Biochemist: The target is an HTH cro/C1-type domain-containing protein: MLVEIMKTNIKQYRKELKMTQEELAEAVDVTRQTIIALEQGRYNPSLTLAYRVTKALKRRYIEDVFSLEEID

The starting nanobody, numbered sequentially along its chain, is: EVQLVESGGGLVKPGGSLRLSCAASGFTFSDYYMFWFRQAPGKEREFVSAITRGGSTDYADSVKGRFTISRDNAKNSLYLQMNSLRAEDTAVYYCVTNDPKSPFGQDYWGQGTLVTVSS

Predicted complex (target, then binder):
Amino acid sequence: MLVEIMKTNIKQYRKELKMTQEELAEAVDVTRQTIIALEQGRYNPSLTLAYRVTKALKRRYIEDVFSLEEID
Amino acid sequence: EVQLVESGGGLVKPGGSLRLSCAASGFTFSDYYMFWFRQAPGKEREFVSAITRGGSTDYADSVKGRFTISRDNAKNSLYLQMNSLRAEDTAVYYCVTNDPKSPFGQDYWGQGTLVTVSS
């Protein structure tokens, strides 16, 4: 059975920038709960949200931050 | 009702130029990030360019230096000036935005305008 989940590096990159979840949420104009859900990788963000999070984390490409990963 | 209507697509020879426009309505245009995405035949939608509320711009590496995004908040309009067009730029181009307060919210997409770059 193939299972796809969103792998994210949001927490890693956020901590490298010394940002709290609340600070990232404010930077991309969403709730802190949205950032928590994104860091857990349980849902795919929209393309424009993925872009804005990527830029707030100072990364060049969306795929630096978000990728799908198959888990058997 | 959010509406995004693209125009300005067409057939152009390699090396040519086109200017795309997007007329926006149904939201406070100046408060929103605006995007161009494109989809070539048989491929997934890909990021082309973005412009922030304050006018800062970003571009995919494949178009940087050739494409220029701009916005006119007084006219609720988004633009993409495309220069030095190549065959790989052939795609349907979409004007895109979303409500940043809606977690995992739906992006709003126009119907698209076709750009064909061919000899």

Structural biologist: All the structures and binding outcomes here are computed predictions, not measurements.

Biochemist: My colleague thinks glycine 105 to aspartate weakens the nanobody's binding. Is that true?

Structural biologist: No, predicted binding is comparable. Gly105, in CDR3, only grazes the target's Ser46, and the aspartate candidate cannot be placed reliably. The starting design remains our template, the basis for substitutions and comparisons.

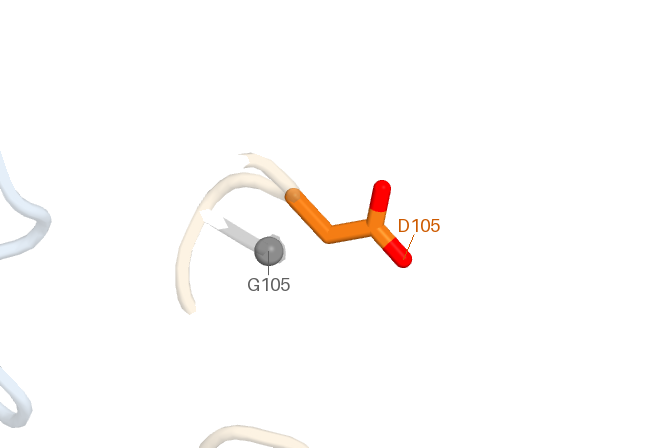
Glycine 105 to aspartate, with no target residue near enough to draw; close-ups show old side chains gray, new ones orange and target residues blue. In every panel, a dashed line is a polar contact in that particular model; the description keeps to bonds found in a majority of the models.

Biochemist: What happens to affinity with glutamine 106 to isoleucine?

Structural biologist: Predicted affinity holds steady. Neither side chain makes lasting contact with the target from this CDR3 position, and the template stays.

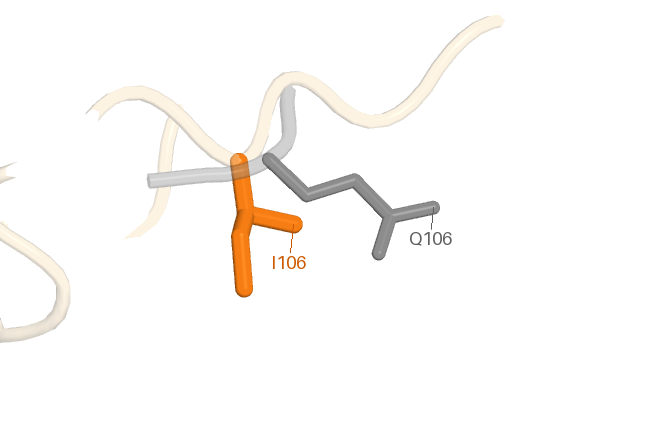
Glutamine 106 to isoleucine, with no target residue nearby.

Biochemist: Would proline 103 to alanine with aspartate 107 to leucine disrupt binding?

Structural biologist: Yes, predicted binding weakens. In CDR3, Pro103 only brushes the target's Thr34, but Asp107 hydrogen-bonds to the target's Ser46, Thr48 and the backbone of Leu47 and Thr48. Leucine's side chain cannot do that, a plausible cause, though the new pose is uncertain.

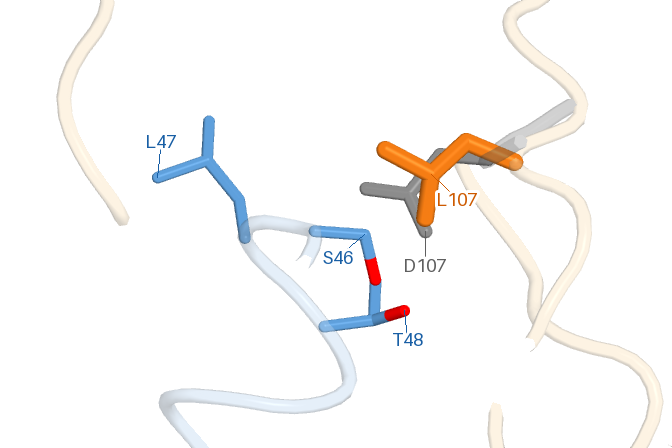
Aspartate 107 to leucine, overlaid on the template's pose beside target Ser46, Leu47 and Thr48.

Biochemist: Suppose I combine tyrosine 33 to glutamine, proline 100 to tryptophan and aspartate 107 to leucine. What happens?

Structural biologist: Modelled binding decreases, with no reliable pose. Besides losing Asp107, the binder gives up CDR1's Tyr33, which rests against target Arg52, and CDR3's Pro100, which skims target Asp29. Their effects cannot be separated.

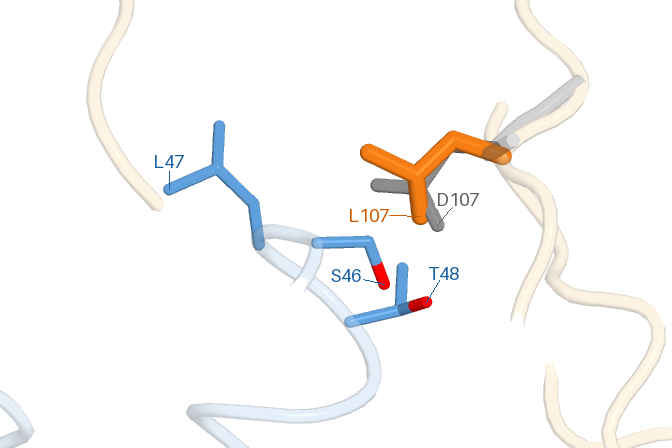
Aspartate 107 to leucine in this candidate, overlaid beside target Ser46, Leu47 and Thr48.

Biochemist: Is my colleague right to expect poorer binding from phenylalanine 35 to leucine, lysine 101 to proline and proline 103 to glycine?

Structural biologist: Yes, the prediction agrees. CDR1's Phe35 lies against target Thr48 and Tyr51, while the two CDR3 residues hardly reach the target. Leucine may fill that space less well, or moving a proline may reshape the loop; the pose is unresolved.

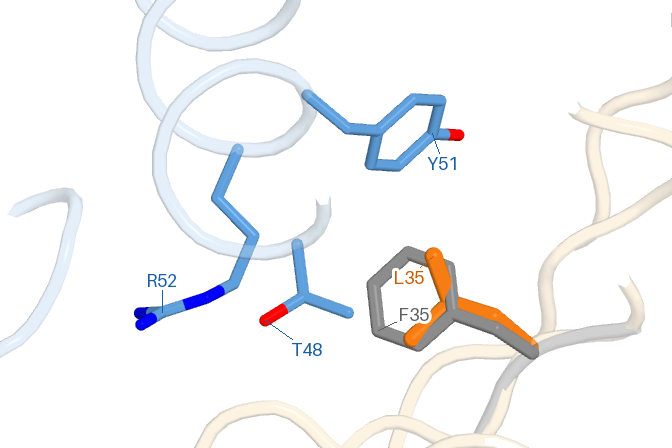
Phenylalanine 35 to leucine, overlaid beside target Thr48, Tyr51 and Arg52.

Biochemist: How does affinity respond to glutamine 106 to threonine?

Structural biologist: Computed affinity is about the same. Like isoleucine, threonine finds no stable partner, suggesting this side chain matters little. The template is still the starting design.

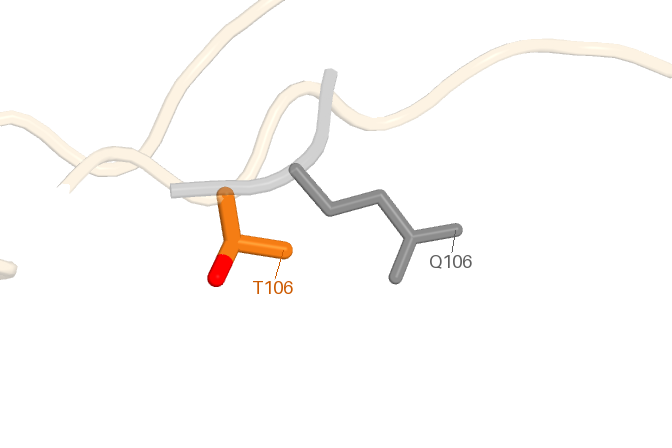
Glutamine 106 to threonine, with no target residue nearby.

Biochemist: Would phenylalanine 35 to tryptophan with asparagine 98 to arginine disrupt binding?

Structural biologist: Yes, binding is predicted to suffer. CDR3's Asn98 hydrogen-bonds to target Ser46 and Thr48. Arginine would bring positive charge near target Arg52, and tryptophan could crowd the helix, but without a dependable pose both are conjecture.

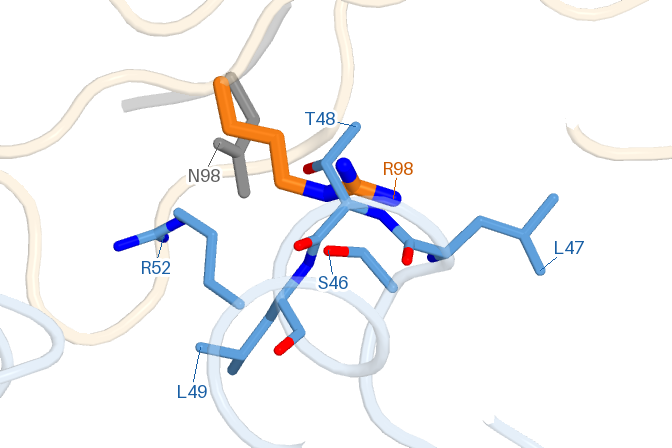
Asparagine 98 to arginine, overlaid beside target Ser46, Thr48 and Arg52.

Biochemist: Say I introduce aspartate 58 to phenylalanine, phenylalanine 104 to tyrosine and glycine 105 to proline. What follows?

Structural biologist: Predicted binding decreases. CDR2's Asp58 hydrogen-bonds to target Tyr51 and forms a salt bridge with target Lys55, both impossible for phenylalanine. The other substitutions may disturb CDR3, where Phe104 leans on target Leu38 and Tyr43. The new arrangement is uncertain.

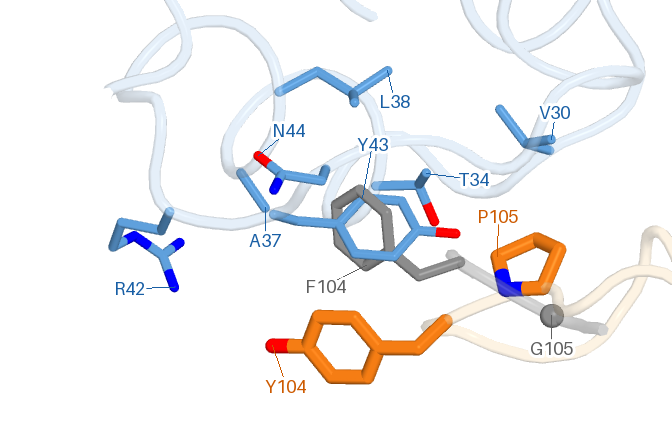
Phenylalanine 104 to tyrosine and glycine 105 to proline, near target Thr34, Leu38 and Tyr43.

Biochemist: My colleague expects weaker binding from phenylalanine 35 to threonine, proline 100 to glutamine and phenylalanine 104 to valine. Do you?

Structural biologist: Yes, that is the prediction. Two aromatic rings that touch the target give way to smaller side chains, so lost packing is plausible, although no trustworthy pose emerges.

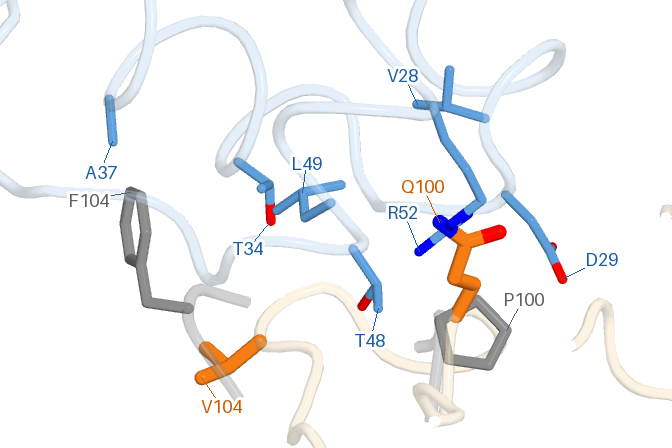
Phenylalanine 104 to valine and proline 100 to glutamine, overlaid beside target Asp29, Thr34 and Leu49.

Biochemist: What happens to affinity with tyrosine 33 to phenylalanine, proline 103 to glutamate and glycine 105 to asparagine?

Structural biologist: Modelled affinity holds steady. The binder's Phe33 still meets target Arg52, so the hydroxyl seems dispensable, and its Asn105 only grazes target Ser46. Its Glu103 adds hydrogen bonds to target Thr31 and, through backbone, Thr34, without net benefit. None is carried forward.

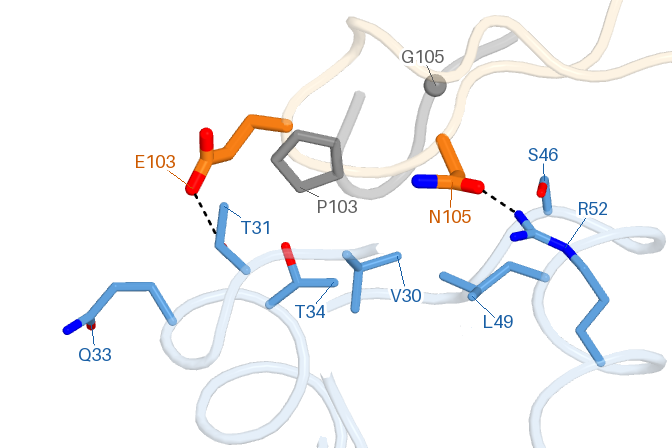
Proline 103 to glutamate and glycine 105 to asparagine, near target Thr31, Thr34 and Ser46.

Biochemist: Would tyrosine 33 to arginine, asparagine 98 to aspartate and glycine 105 to aspartate disrupt binding?

Structural biologist: No, they enhance predicted binding, and this becomes the template. The binder's Arg33 forms a salt bridge with target Asp29 while lying against target Arg52, despite their like charges. Its Asp98 trades the asparagine's hydrogen bonds for a salt bridge to that same Arg52, perhaps easing the repulsion. Its Asp105 and framework Arg45 now touch target Leu49 and Leu47, respectively. Since Asp105 alone makes little difference, the gain seems to need one or both of the other substitutions.

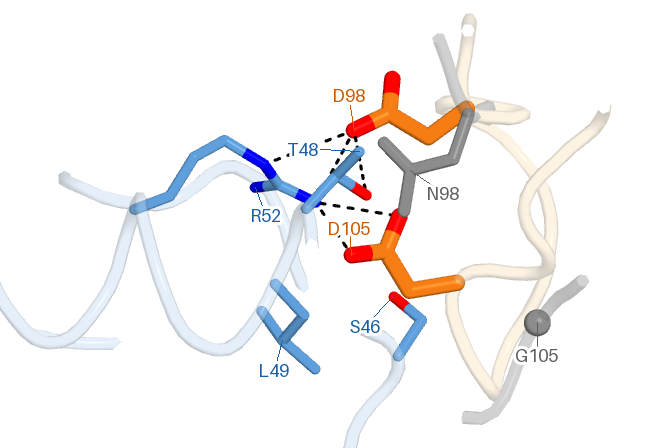
Asparagine 98 to aspartate and glycine 105 to aspartate, near target Thr48, Leu49 and Arg52.

Biochemist: If I introduce proline 103 to glycine, what happens?

Structural biologist: Predicted binding increases, and Gly103 joins the template. Neither residue holds a steady target contact here, so direct contacts don't explain it. Glycine's flexibility might let CDR3 settle better.

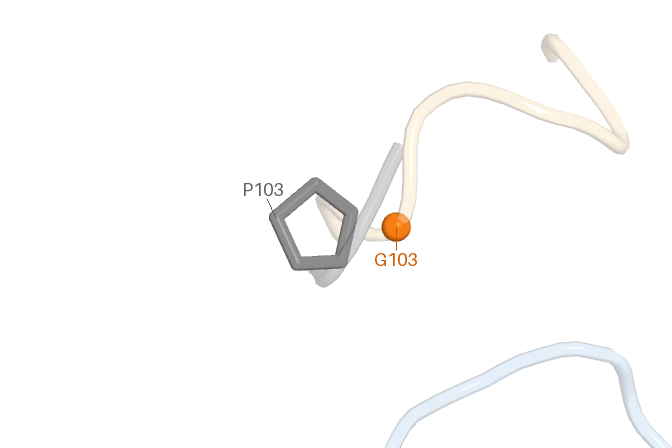
Proline 103 to glycine, with the old binder laid onto the new pose and no target residue nearby.

Biochemist: My colleague suspects that arginine 33 to glutamine, alanine 50 to leucine and proline 100 to asparagine weaken binding. Your opinion?

Structural biologist: Yes, predicted binding is far weaker, and the pose is uncertain. Glutamine cannot keep the salt bridge to target Asp29, and leucine may be too bulky where CDR2's Ala50 meets target Tyr51.

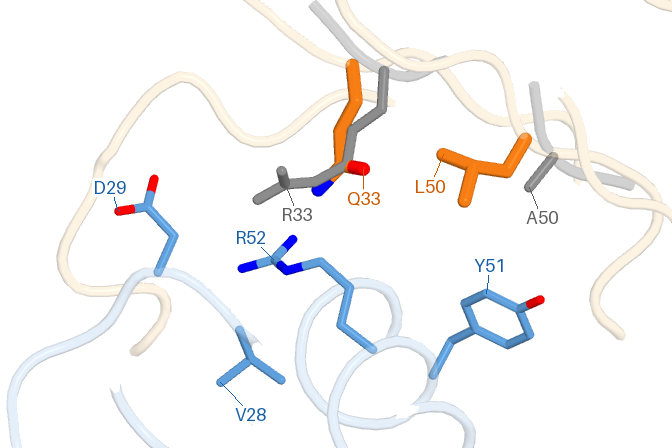
Arginine 33 to glutamine and alanine 50 to leucine, near target Asp29, Tyr51 and Arg52.

Biochemist: What do phenylalanine 35 to valine, proline 100 to isoleucine and aspartate 107 to leucine do to affinity?

Structural biologist: Computed affinity falls sharply. The binder loses both its ring against target Thr48 and Tyr51 and its carboxylate at target Ser46 to Thr48. Either could matter, but the candidate cannot be placed reliably.

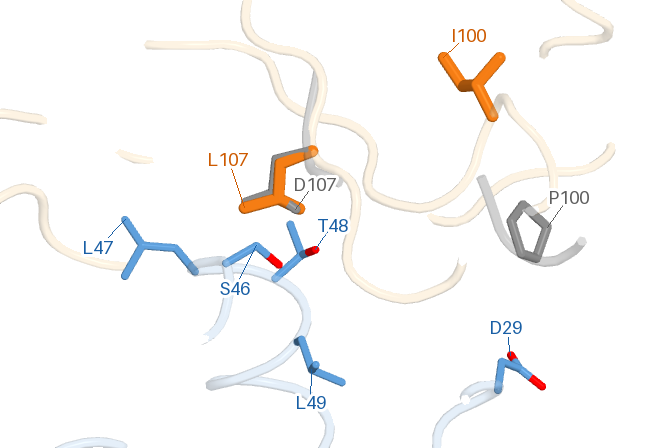
Aspartate 107 to leucine and proline 100 to isoleucine, overlaid beside target Asp29, Ser46 and Thr48.

Biochemist: Would aspartate 58 to leucine with aspartate 105 to leucine disrupt binding?

Structural biologist: Yes, severely, in the prediction. In this template, Asp105 hydrogen-bonds to target Tyr43 and Ser46, while Asp58 engages target Tyr51 and Lys55. Leucines offer no such polar bonds, a likely cost, though their placement is unclear.

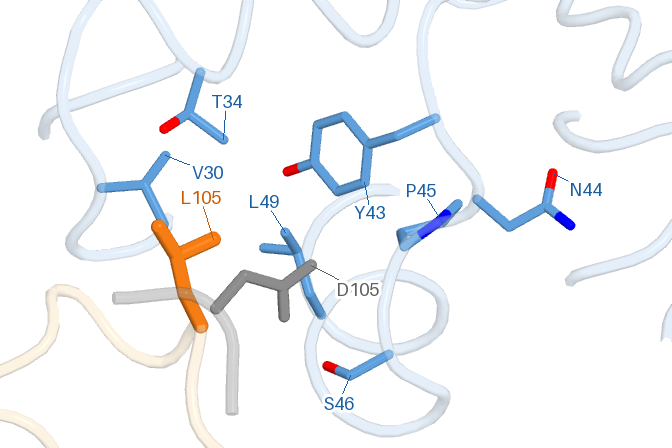
Aspartate 105 to leucine, overlaid beside target Tyr43, Ser46 and Leu49.

Biochemist: Suppose I change only arginine 33 to tyrosine. What happens?

Structural biologist: Predicted binding drops steeply, leaving no convincing pose. This isolates the binder's Arg33 as important in this template, probably through its salt bridge with target Asp29, which tyrosine cannot form.

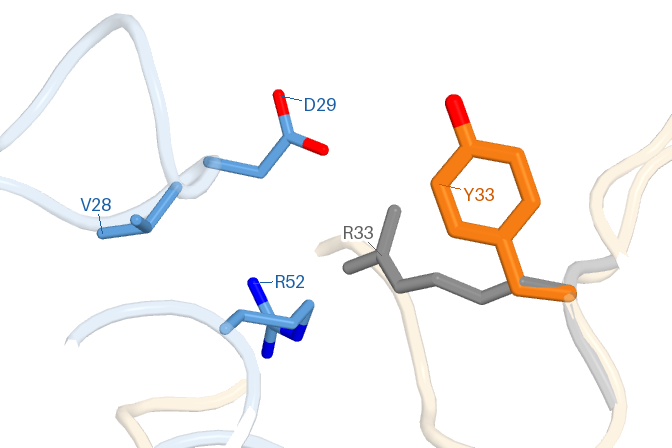
Arginine 33 to tyrosine, overlaid beside target Val28, Asp29 and Arg52.

Biochemist: Does arginine 33 to alanine with aspartate 105 to threonine weaken binding, as my colleague thinks?

Structural biologist: Yes, modelled binding is much poorer. Alanine cannot pair with target Asp29, and threonine may not preserve the bonds to target Tyr43 and Ser46, though the pose is too uncertain to tell.

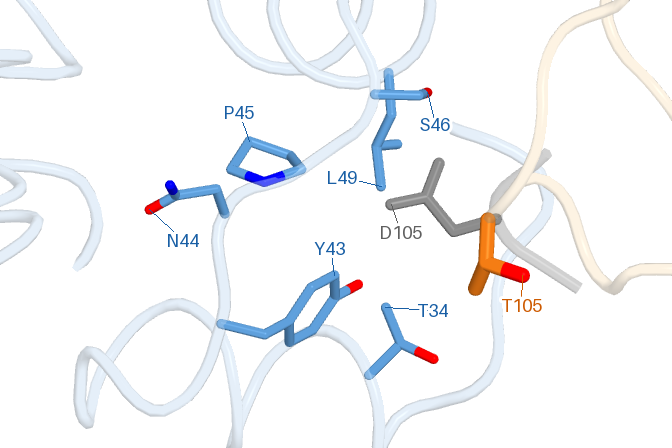
Aspartate 105 to threonine, overlaid beside target Tyr43, Ser46 and Leu49.

Biochemist: What happens to affinity with tyrosine 32 to arginine and phenylalanine 104 to leucine?

Structural biologist: Predicted affinity rises greatly, and both enter the template. Neither position, in CDR1 and CDR3 respectively, steadily touches the target just before or after the change. The binder's Pro100 now settles against target Asp29, but the contacts don't explain so large a gain.

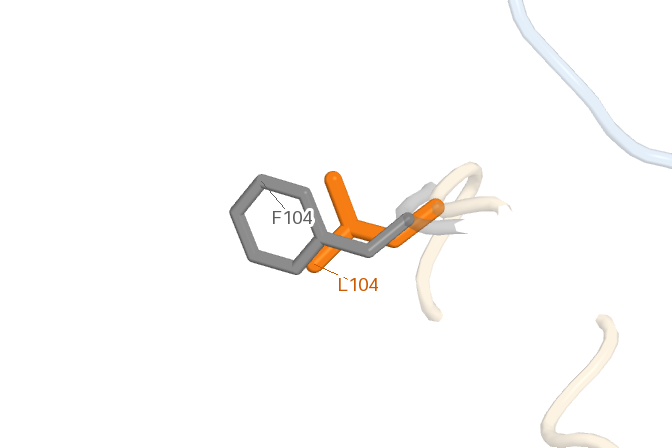
Phenylalanine 104 to leucine, with no target residue nearby.

Biochemist: Would arginine 33 to tyrosine with proline 100 to lysine disrupt binding?

Structural biologist: Yes, predicted binding is far weaker. The binder's Lys100 touches target Asp29, Thr48, Leu49 and Arg52 and hydrogen-bonds to Ser46 and Thr48; the binder's Asp98 and Lys101 gain contacts too. However, its Tyr33 rests on target Arg52 without bridging to Asp29, and its Arg45 leaves target Leu47. The added contacts apparently cannot compensate.

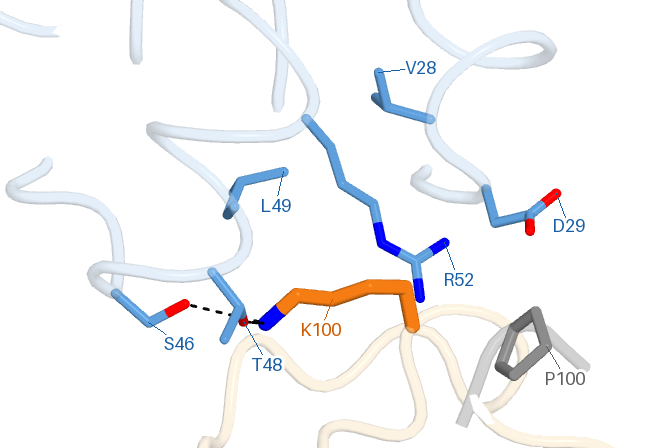
Proline 100 to lysine, near target Asp29, Ser46, Thr48 and Arg52.

Biochemist: Which design is best overall?

Structural biologist: The one carrying Arg32, Arg33, Asp98, Gly103, Leu104 and Asp105. Its interface is confidently modelled, and it is predicted to bind far better than the start: EVQLVESGGGLVKPGGSLRLSCAASGFTFSDRRMFWFRQAPGKEREFVSAITRGGSTDYADSVKGRFTISRDNAKNSLYLQMNSLRAEDTAVYYCVTDDPKSGLDQDYWGQGTLVTVSS

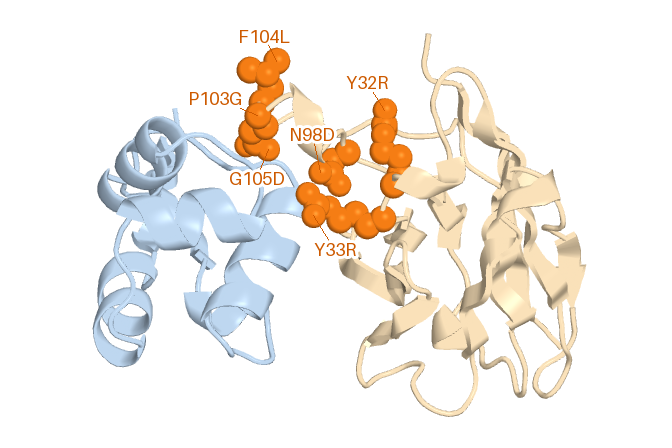
The whole final complex, target pale blue and binder pale orange, with side chains that differ from the start as orange spheres.

Biochemist: What does this target want from a binder?

Structural biologist: The predictions favor complementary charges: arginine at binder position 33 for target Asp29, and aspartate at 98 for target Arg52. They also favor aspartates at 105 and 107, hydrogen-bonding to the target's Tyr43 and its Ser46 to Thr48 stretch.

Nonpolar packing surrounds these bonds. The binder's Phe35, Phe47 and Ala50 meet target Tyr51, and its Phe37 and Trp109 cover target Leu47. Its Asp58 bonds to target Tyr51, and its Asp61 to target Arg60 and Tyr61. Binder Gly103 and the Arg32 and Leu104 pair seem to help indirectly.

The clearest thing to avoid is replacing Arg33 once the charge network is in place. Candidates that replace Phe35 or put hydrophobic residues at 58, 105 or 107 also fare worse in the predictions, although those substitutions always come alongside others.